# Fitting a nanobody to a Pseudomonas DUF1824 protein

An arginine just past the end of a helix was the landmark of this site on the target, a DUF1824 family protein from Pseudomonas. It offered a binder both a charged tip and a long stem to lie against, beside a largely hydrophobic helical surface.

Target sequence: MDTCQSFSTVEIKNLVFQHLCDCSPAQQVVFAACRVPFYACTRLRFGEPEDVLVVAELPNGILYFGEGDEGFGLGLPDGQGRLHCQGQYALALTQALSRAGFHR

Starting nanobody: QVQLVESGGGLVQAGGSLRLSCAASERTSDDSLVGWFRQAPGKEREFVAAIYLDFGITDYADSVKGRFTISRDNNKNTISLQMNSLKPEDTAVYYCAADDRGRYRDRVDAYAHWGQGTQVTVSS

Co-folded model of the target and the binder:
Amino acid sequence: MDTCQSFSTVEIKNLVFQHLCDCSPAQQVVFAACRVPFYACTRLRFGEPEDVLVVAELPNGILYFGEGDEGFGLGLPDGQGRLHCQGQYALALTQALSRAGFHR
Amino acid sequence: QVQLVESGGGLVQAGGSLRLSCAASERTSDDSLVGWFRQAPGKEREFVAAIYLDFGITDYADSVKGRFTISRDNNKNTISLQMNSLKPEDTAVYYCAADDRGRYRDRVDAYAHWGQGTQVTVSS
């Protein structure tokens, strides 16, 4: 497996900020209240493990950024430290928040 | 450990403006939540405004939206509350509060550090 250069914390924060500009004020407040210090987690999609970066813990799901997707998704904890992908991934932040029930 | 000091309070006529400042004894981290609360005599401390410093996300109580603005100064040690179109109902002691990992901007118990308050009095 080749080692790819991952996004730095600064790069991910800038990307989140860029995406927040397209979110409504209400969505921004929800993100801010639920945001966490970014941490790595394993996502399972069709049984395939992939590292993602958790950026928020919403009441109804874990909001993550997939570096390979260059986009956001929602996951549910599986009780073993992994996330099951819920629905579409590689979304804009406003779309991921809307799918979590926090509409524009 | 962290001490917060408010300044800028005073007496002002209705319709006037004041700018409150909150200075921290130590540099606040970029992950901090900073809020302004106020307390009128005989009432509970109520939320006014907050800023999440990492993304610059702000929120306001409905009673002050459009009139008050919270901002971070360029030196990053000072959080300001610009108060325009002041009303007698805005009369209160204003408190600055901060938390290094704060999530719930409008809850008093979400803030670990508090200033001693600055009096704002708005006359008719």

Every structure and outcome here was computed, and none was measured in a lab. Residues are numbered sequentially along each chain, without an antibody numbering scheme.

In the starting model, that arginine, R35, met the binder's D31 in CDR1 and D54 and F55 in CDR2. F55 also reached the target's helices, as did its CDR2 neighbors Y52, I57 and D59, along with R103 and R105 in CDR3. Each round made one replacement in the baseline, meaning the best design up to that point.

## CDR3 and CDR2 along the target's helices

Round 1 made the replacement R103P in CDR3, and the prediction classed it as strongly affinity-reducing. The arginine had donated a hydrogen bond to the backbone of target A33, and with proline the binder could not be placed reliably. Proline cannot supply that bond and also restricts the loop's backbone, so either effect may have contributed.

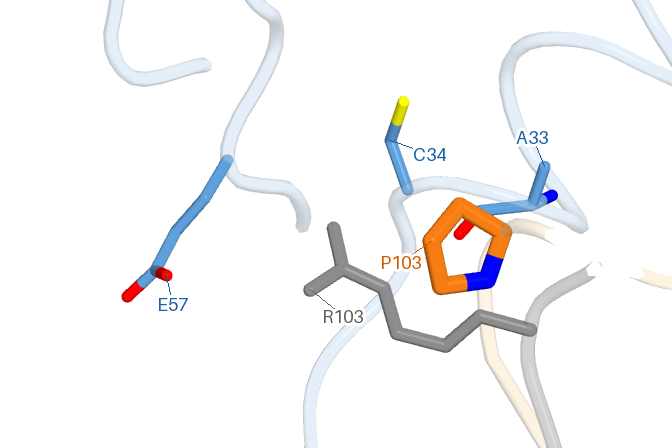
R103P near target A33, C34 and E57, with the old side chain in gray, the new one in orange and the target's residues in blue. Throughout, dashed lines are the polar contacts of just the one model drawn; a bond that most other predictions lack is treated as absent in the text.

In round 2, F55M in CDR2 made the binder far inferior to the baseline in predicted binding. The phenylalanine had nestled among target K13, V16, F17, L20, F31 and R35, while the methionine variant had no convincing binding mode. Methionine is hydrophobic too, which suggested that this pocket called for the breadth and rigidity of a ring.

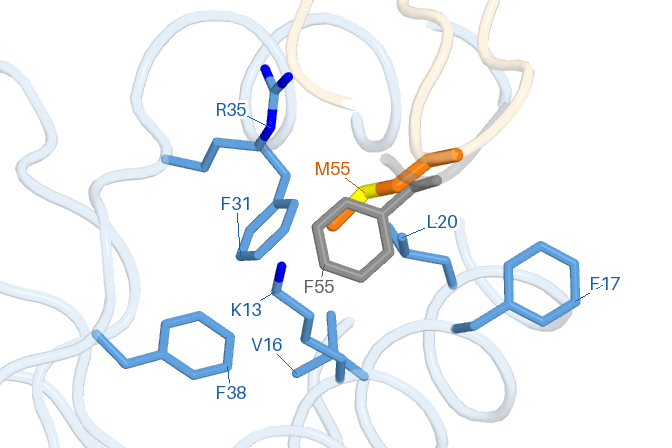
F55M among target K13, V16, F17, L20, F31 and R35.

The I57Y variant of round 3, also in CDR2, was predicted to bind the target much worse. Isoleucine had rested against target L20, Q28, V29 and A32, and tyrosine left the docking uncertain. A large aromatic side chain probably had too little room so close to the helix.

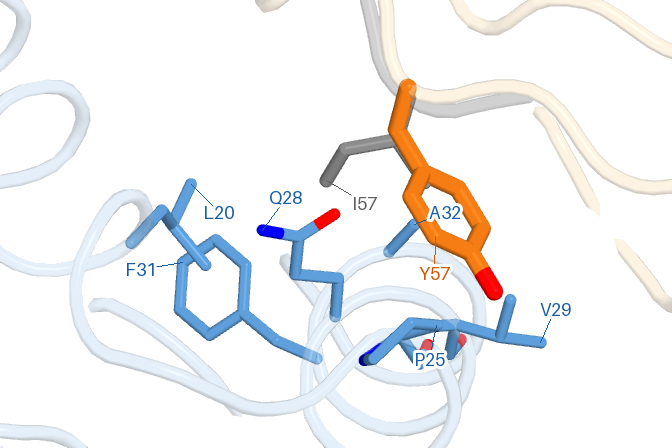
I57Y beside target L20, Q28, V29 and A32.

With I57V in round 4, the binder was expected to bind more strongly, and this design became the baseline. Valine, one carbon smaller, stayed against target Q28, V29 and A32 but no longer reached L20. The contacts alone did not explain the gain, though a smaller branched side chain may have let the loop sit more comfortably.

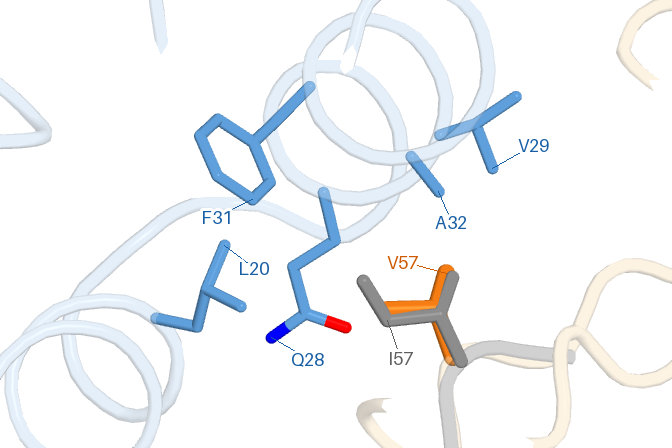
I57V with target L20, Q28, V29 and A32.

## CDR2 around target K13, R35 and A32

Round 5 brought D54Y in CDR2, which the prediction classed as strongly affinity-enhancing. The aspartate had lain against target R35 and formed a salt bridge with it. Tyrosine gave up the charge pair but still leaned on R35, and it added both packing and a backbone hydrogen bond with target K13.

The binder's other contacts shifted as well. D31 exchanged its backbone hydrogen bond to R35 for a salt bridge, and F55 picked up further packing against the same arginine. A plausible reading was that the new ring covered the stems of both basic side chains while D31 took over the charge pairing. Y54 joined V57 in the baseline.

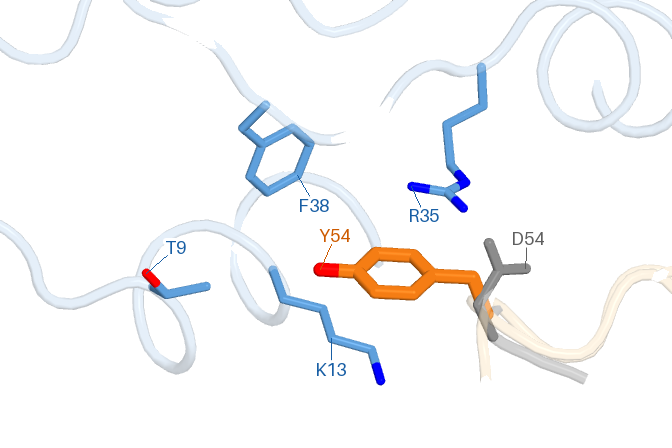
D54Y near target T9, K13, R35 and F38.

For modelled binding, Y52G in round 6 left the binder well below this new baseline. The CDR2 tyrosine had covered target A32 and A33, and with glycine no dependable complex emerged. Alanines present a low surface, so the binder presumably had to supply the bulk here. Glycine may also have loosened the loop.

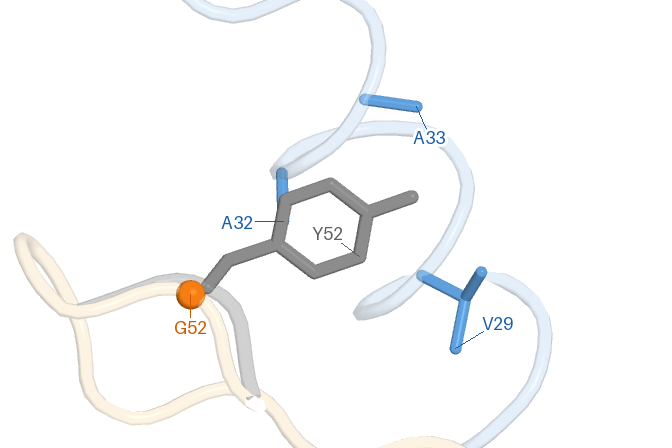
Y52G opposite target V29, A32 and A33.

The Y54E variant in round 7 was computed to bind much worse. Glutamate formed salt bridges with target K13 and R35 and still lay along R35, but the tyrosine's packing and backbone hydrogen bond with K13 were gone. Matching charges looks attractive, yet surface salt bridges must compete with water, and these apparently did not repay the loss of the ring.

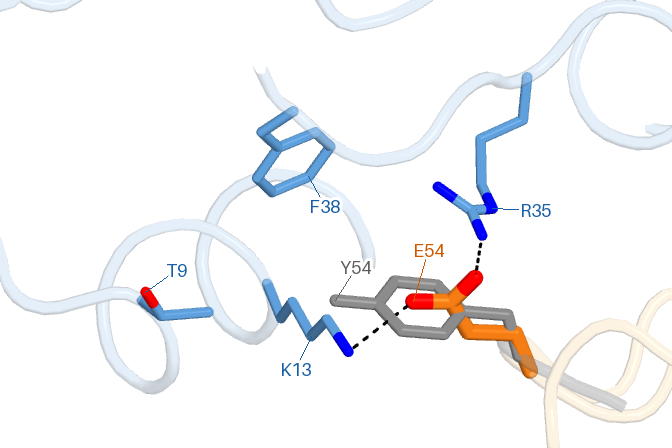
Y54E with target T9, K13, R35 and F38.

Given V57N in round 8, the binder was expected to hold the target far less strongly. Valine's fit against target Q28, V29 and A32 gave way to an unresolved placement. Asparagine is also fairly small, but its amide needs hydrogen-bond partners that this mostly nonpolar spot probably lacked.

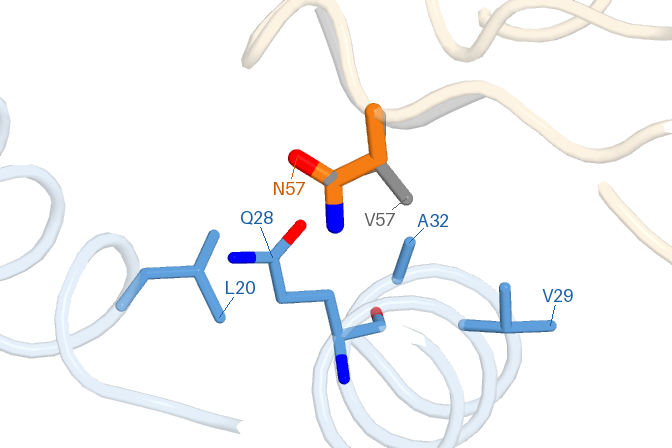
V57N next to target L20, Q28, V29 and A32.

Round 9 tested F55Q, and the predicted effect was a large drop in affinity. The ring had occupied the pocket lined by target V16, F17, L20 and F31, whereas glutamine yielded no trustworthy arrangement. Burying an amide there would likely mean stripping away its water for little in return.

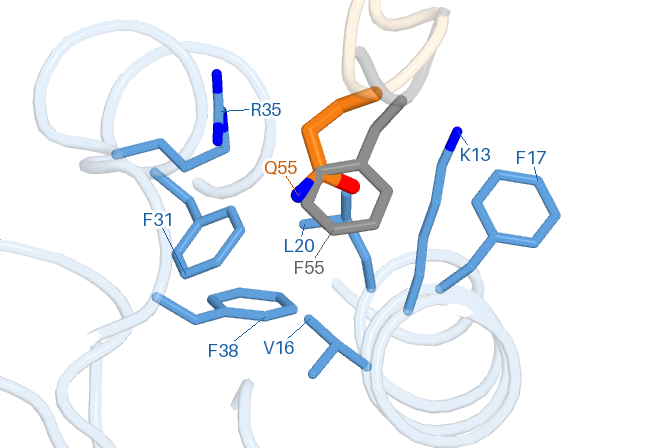
F55Q amid target K13, V16, F17, L20, F31 and R35.

In round 10, Y54K made the binder much poorer than the baseline in computed binding. Tyrosine had engaged target K13 and R35, and the lysine variant could not be docked with any certainty. Besides removing the ring, the replacement brought a positive charge toward those basic residues, which presumably repelled it.

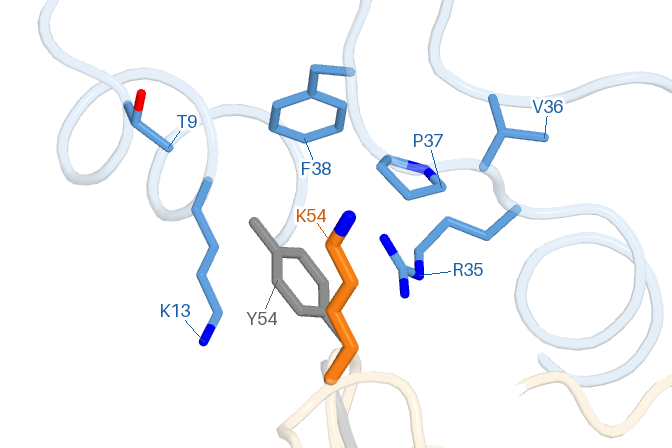
Y54K near target K13, R35, P37 and F38.

The Y52D variant of round 11 was predicted to bind far worse. Where tyrosine had lain over target A32 and A33, aspartate produced no well-defined interface. A short, charged side chain seemed a poor match for methyl groups that offered it no countercharge.

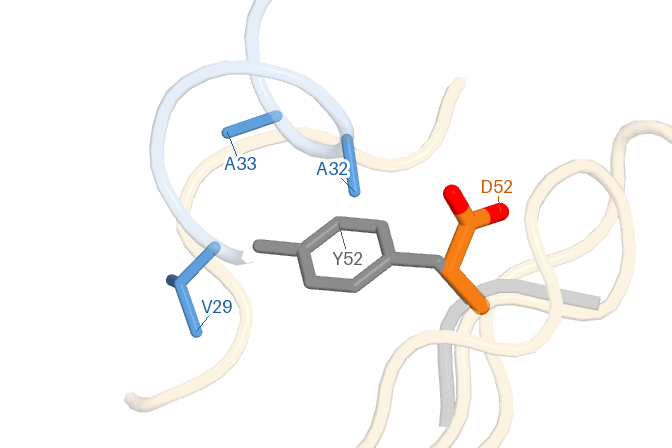
Y52D beside target V29, A32 and A33.

With V57T in round 12, the binder was expected to bind much less strongly. Valine had touched target Q28, V29 and A32, but the threonine variant's position on the target was unclear. The comparison was instructive because threonine has nearly valine's shape, with a hydroxyl in place of a methyl. That pointed to polarity as the likely problem, in line with the asparagine result.

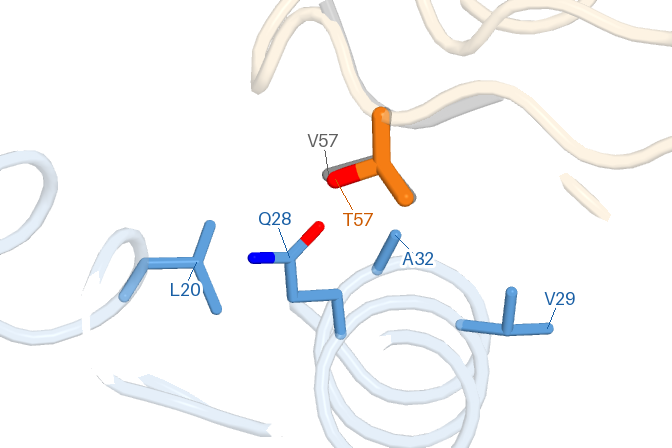
V57T facing target L20, Q28, V29 and A32.

## The flanking contacts at target V29 and R35

Round 13 introduced D59F at the end of CDR2, and it was classed as sharply reducing predicted affinity. Aspartate had sat against target V29, and phenylalanine gave no reliable model of the complex. That contact did little to explain the loss, since a ring could in principle suit a valine. The position may simply have lacked space.

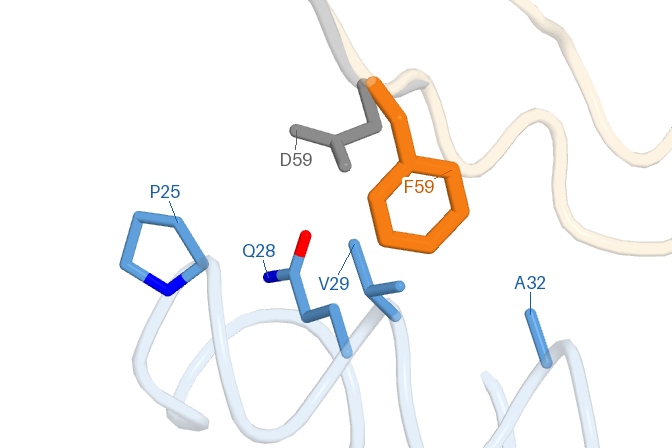
D59F near target P25, Q28, V29 and A32.

In predicted binding, D31L in round 14 put the binder far behind the baseline. This CDR1 aspartate had been the salt-bridge partner of target R35 since round 5, and with leucine the binding mode was undetermined. Leucine branches much as aspartate does but carries no charge, so the missing ion pair was the likeliest cause.

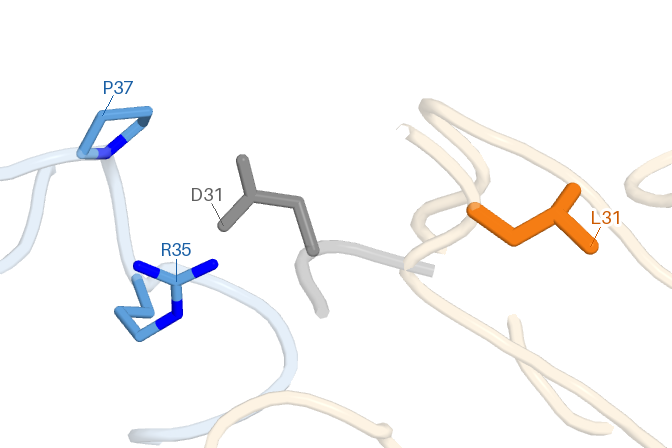
D31L with target R35 and P37.

The D31Y variant in round 15 was modelled as binding much worse. It removed the carboxylate that had paired with target R35, and no credible placement followed. Tyrosine had successfully replaced an aspartate at binder position 54, but there D31 had been available to take up the salt bridge. Here, perhaps, no other acid could step in.

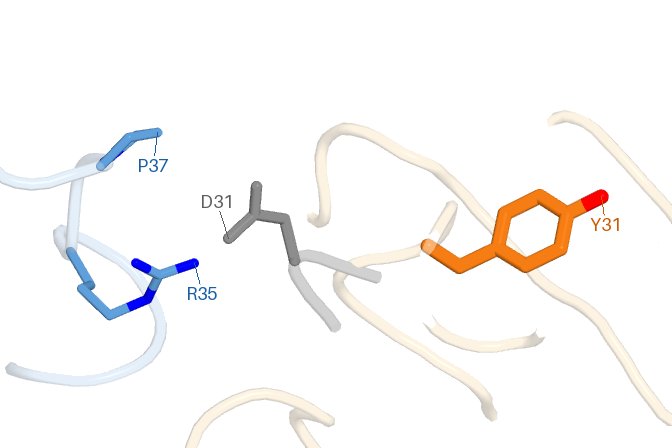
D31Y beside target R35 and P37.

## The loops over target F31 to R35

Carrying Y52I in round 16, the binder was expected to bind far more weakly. The tyrosine's contact with target A32 and A33 gave way to a doubtful docking. Isoleucine kept the position hydrophobic, so, taken with glycine and aspartate, it suggested that the ring's reach or flat face mattered.

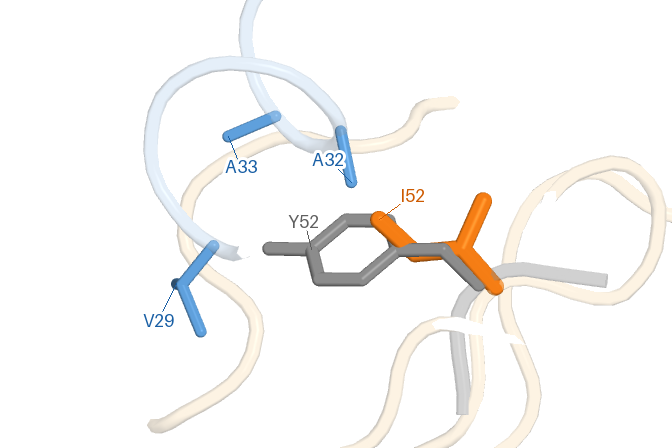
Y52I across from target V29, A32 and A33.

Round 17 tried R103M, which came out as strongly affinity-reducing in the prediction. Methionine retained a long, flexible chain but lacked the group that had hydrogen-bonded to the backbone of target A33, and the complex was poorly defined. Since methionine does not constrain a loop as proline does, losing arginine's charged, hydrogen-donating tip was the simplest explanation for both results.

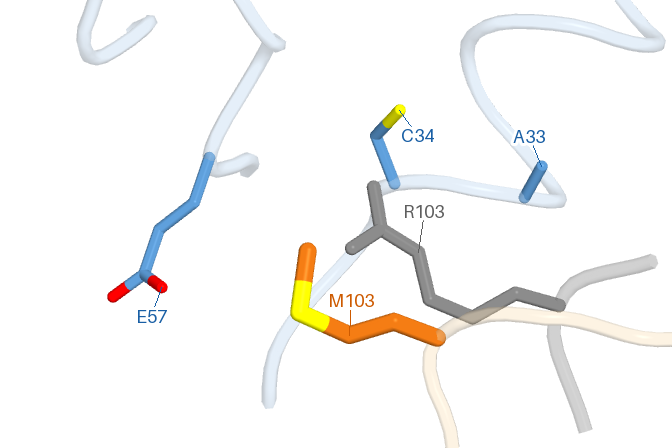
R103M near target A33, C34 and E57.

In round 18, F55S made the binder greatly inferior to the baseline in expected affinity. Serine was far too short to span the ring's contacts with target K13, V16, F17, L20, F31 and R35, and the variant found no secure seat. Like methionine and glutamine, it probably could not fill the pocket the way phenylalanine had.

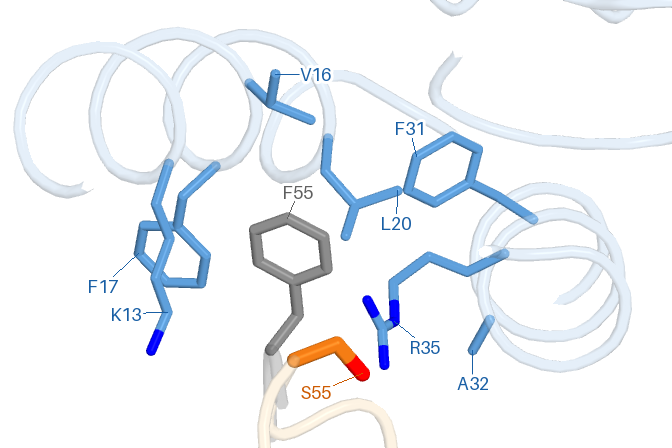
F55S among target K13, V16, F17, L20, F31 and R35.

The D31N variant of round 19 was predicted to bind much worse. Aspartate had formed a salt bridge with target R35, while asparagine left the binder's placement in doubt. Asparagine is almost the same size and can still make hydrogen bonds, so this was the clearest hint that the negative charge itself mattered.

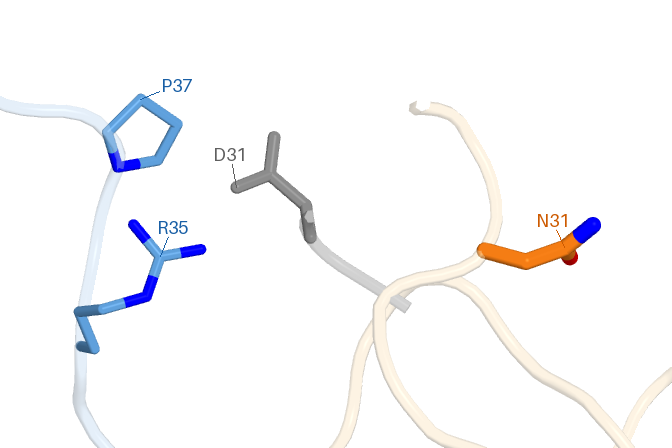
D31N next to target R35 and P37.

## The interface as a whole

The best design was the one from round 5, carrying I57V and D54Y. It was predicted to bind far better than the starting nanobody, and its interface was modelled with confidence.

Final nanobody: QVQLVESGGGLVQAGGSLRLSCAASERTSDDSLVGWFRQAPGKEREFVAAIYLYFGVTDYADSVKGRFTISRDNNKNTISLQMNSLKPEDTAVYYCAADDRGRYRDRVDAYAHWGQGTQVTVSS

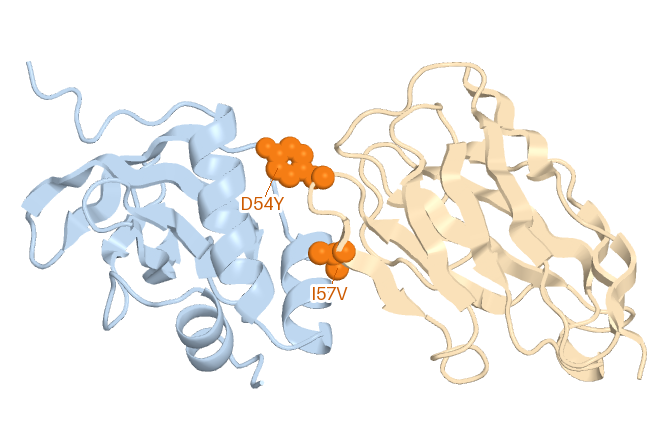
The whole final complex, with the target in pale blue, the binder in pale orange and the side chains changed by D54Y and I57V as orange spheres.

The predictions favored an interface carried by an aromatic-rich CDR2. That meant phenylalanine at binder position 55 for the pocket lined by target V16, F17, L20 and F31, tyrosine at 54 against target K13 and R35, and tyrosine at 52 over target A32 and A33. Position 57 did best with a small, nonpolar valine against the helix.

Around that core, they favored an acid at binder position 31 to pair with target R35 and an arginine at 103 to reach the backbone of target A33. The binder's D59 and R105 both touched target V29, though R105 was never varied. The changes to avoid, by these predictions, were losing any of those CDR2 rings, placing either charge at 54, making 57 polar or bulky, putting a large ring at 59, and neutralizing 31 or 103.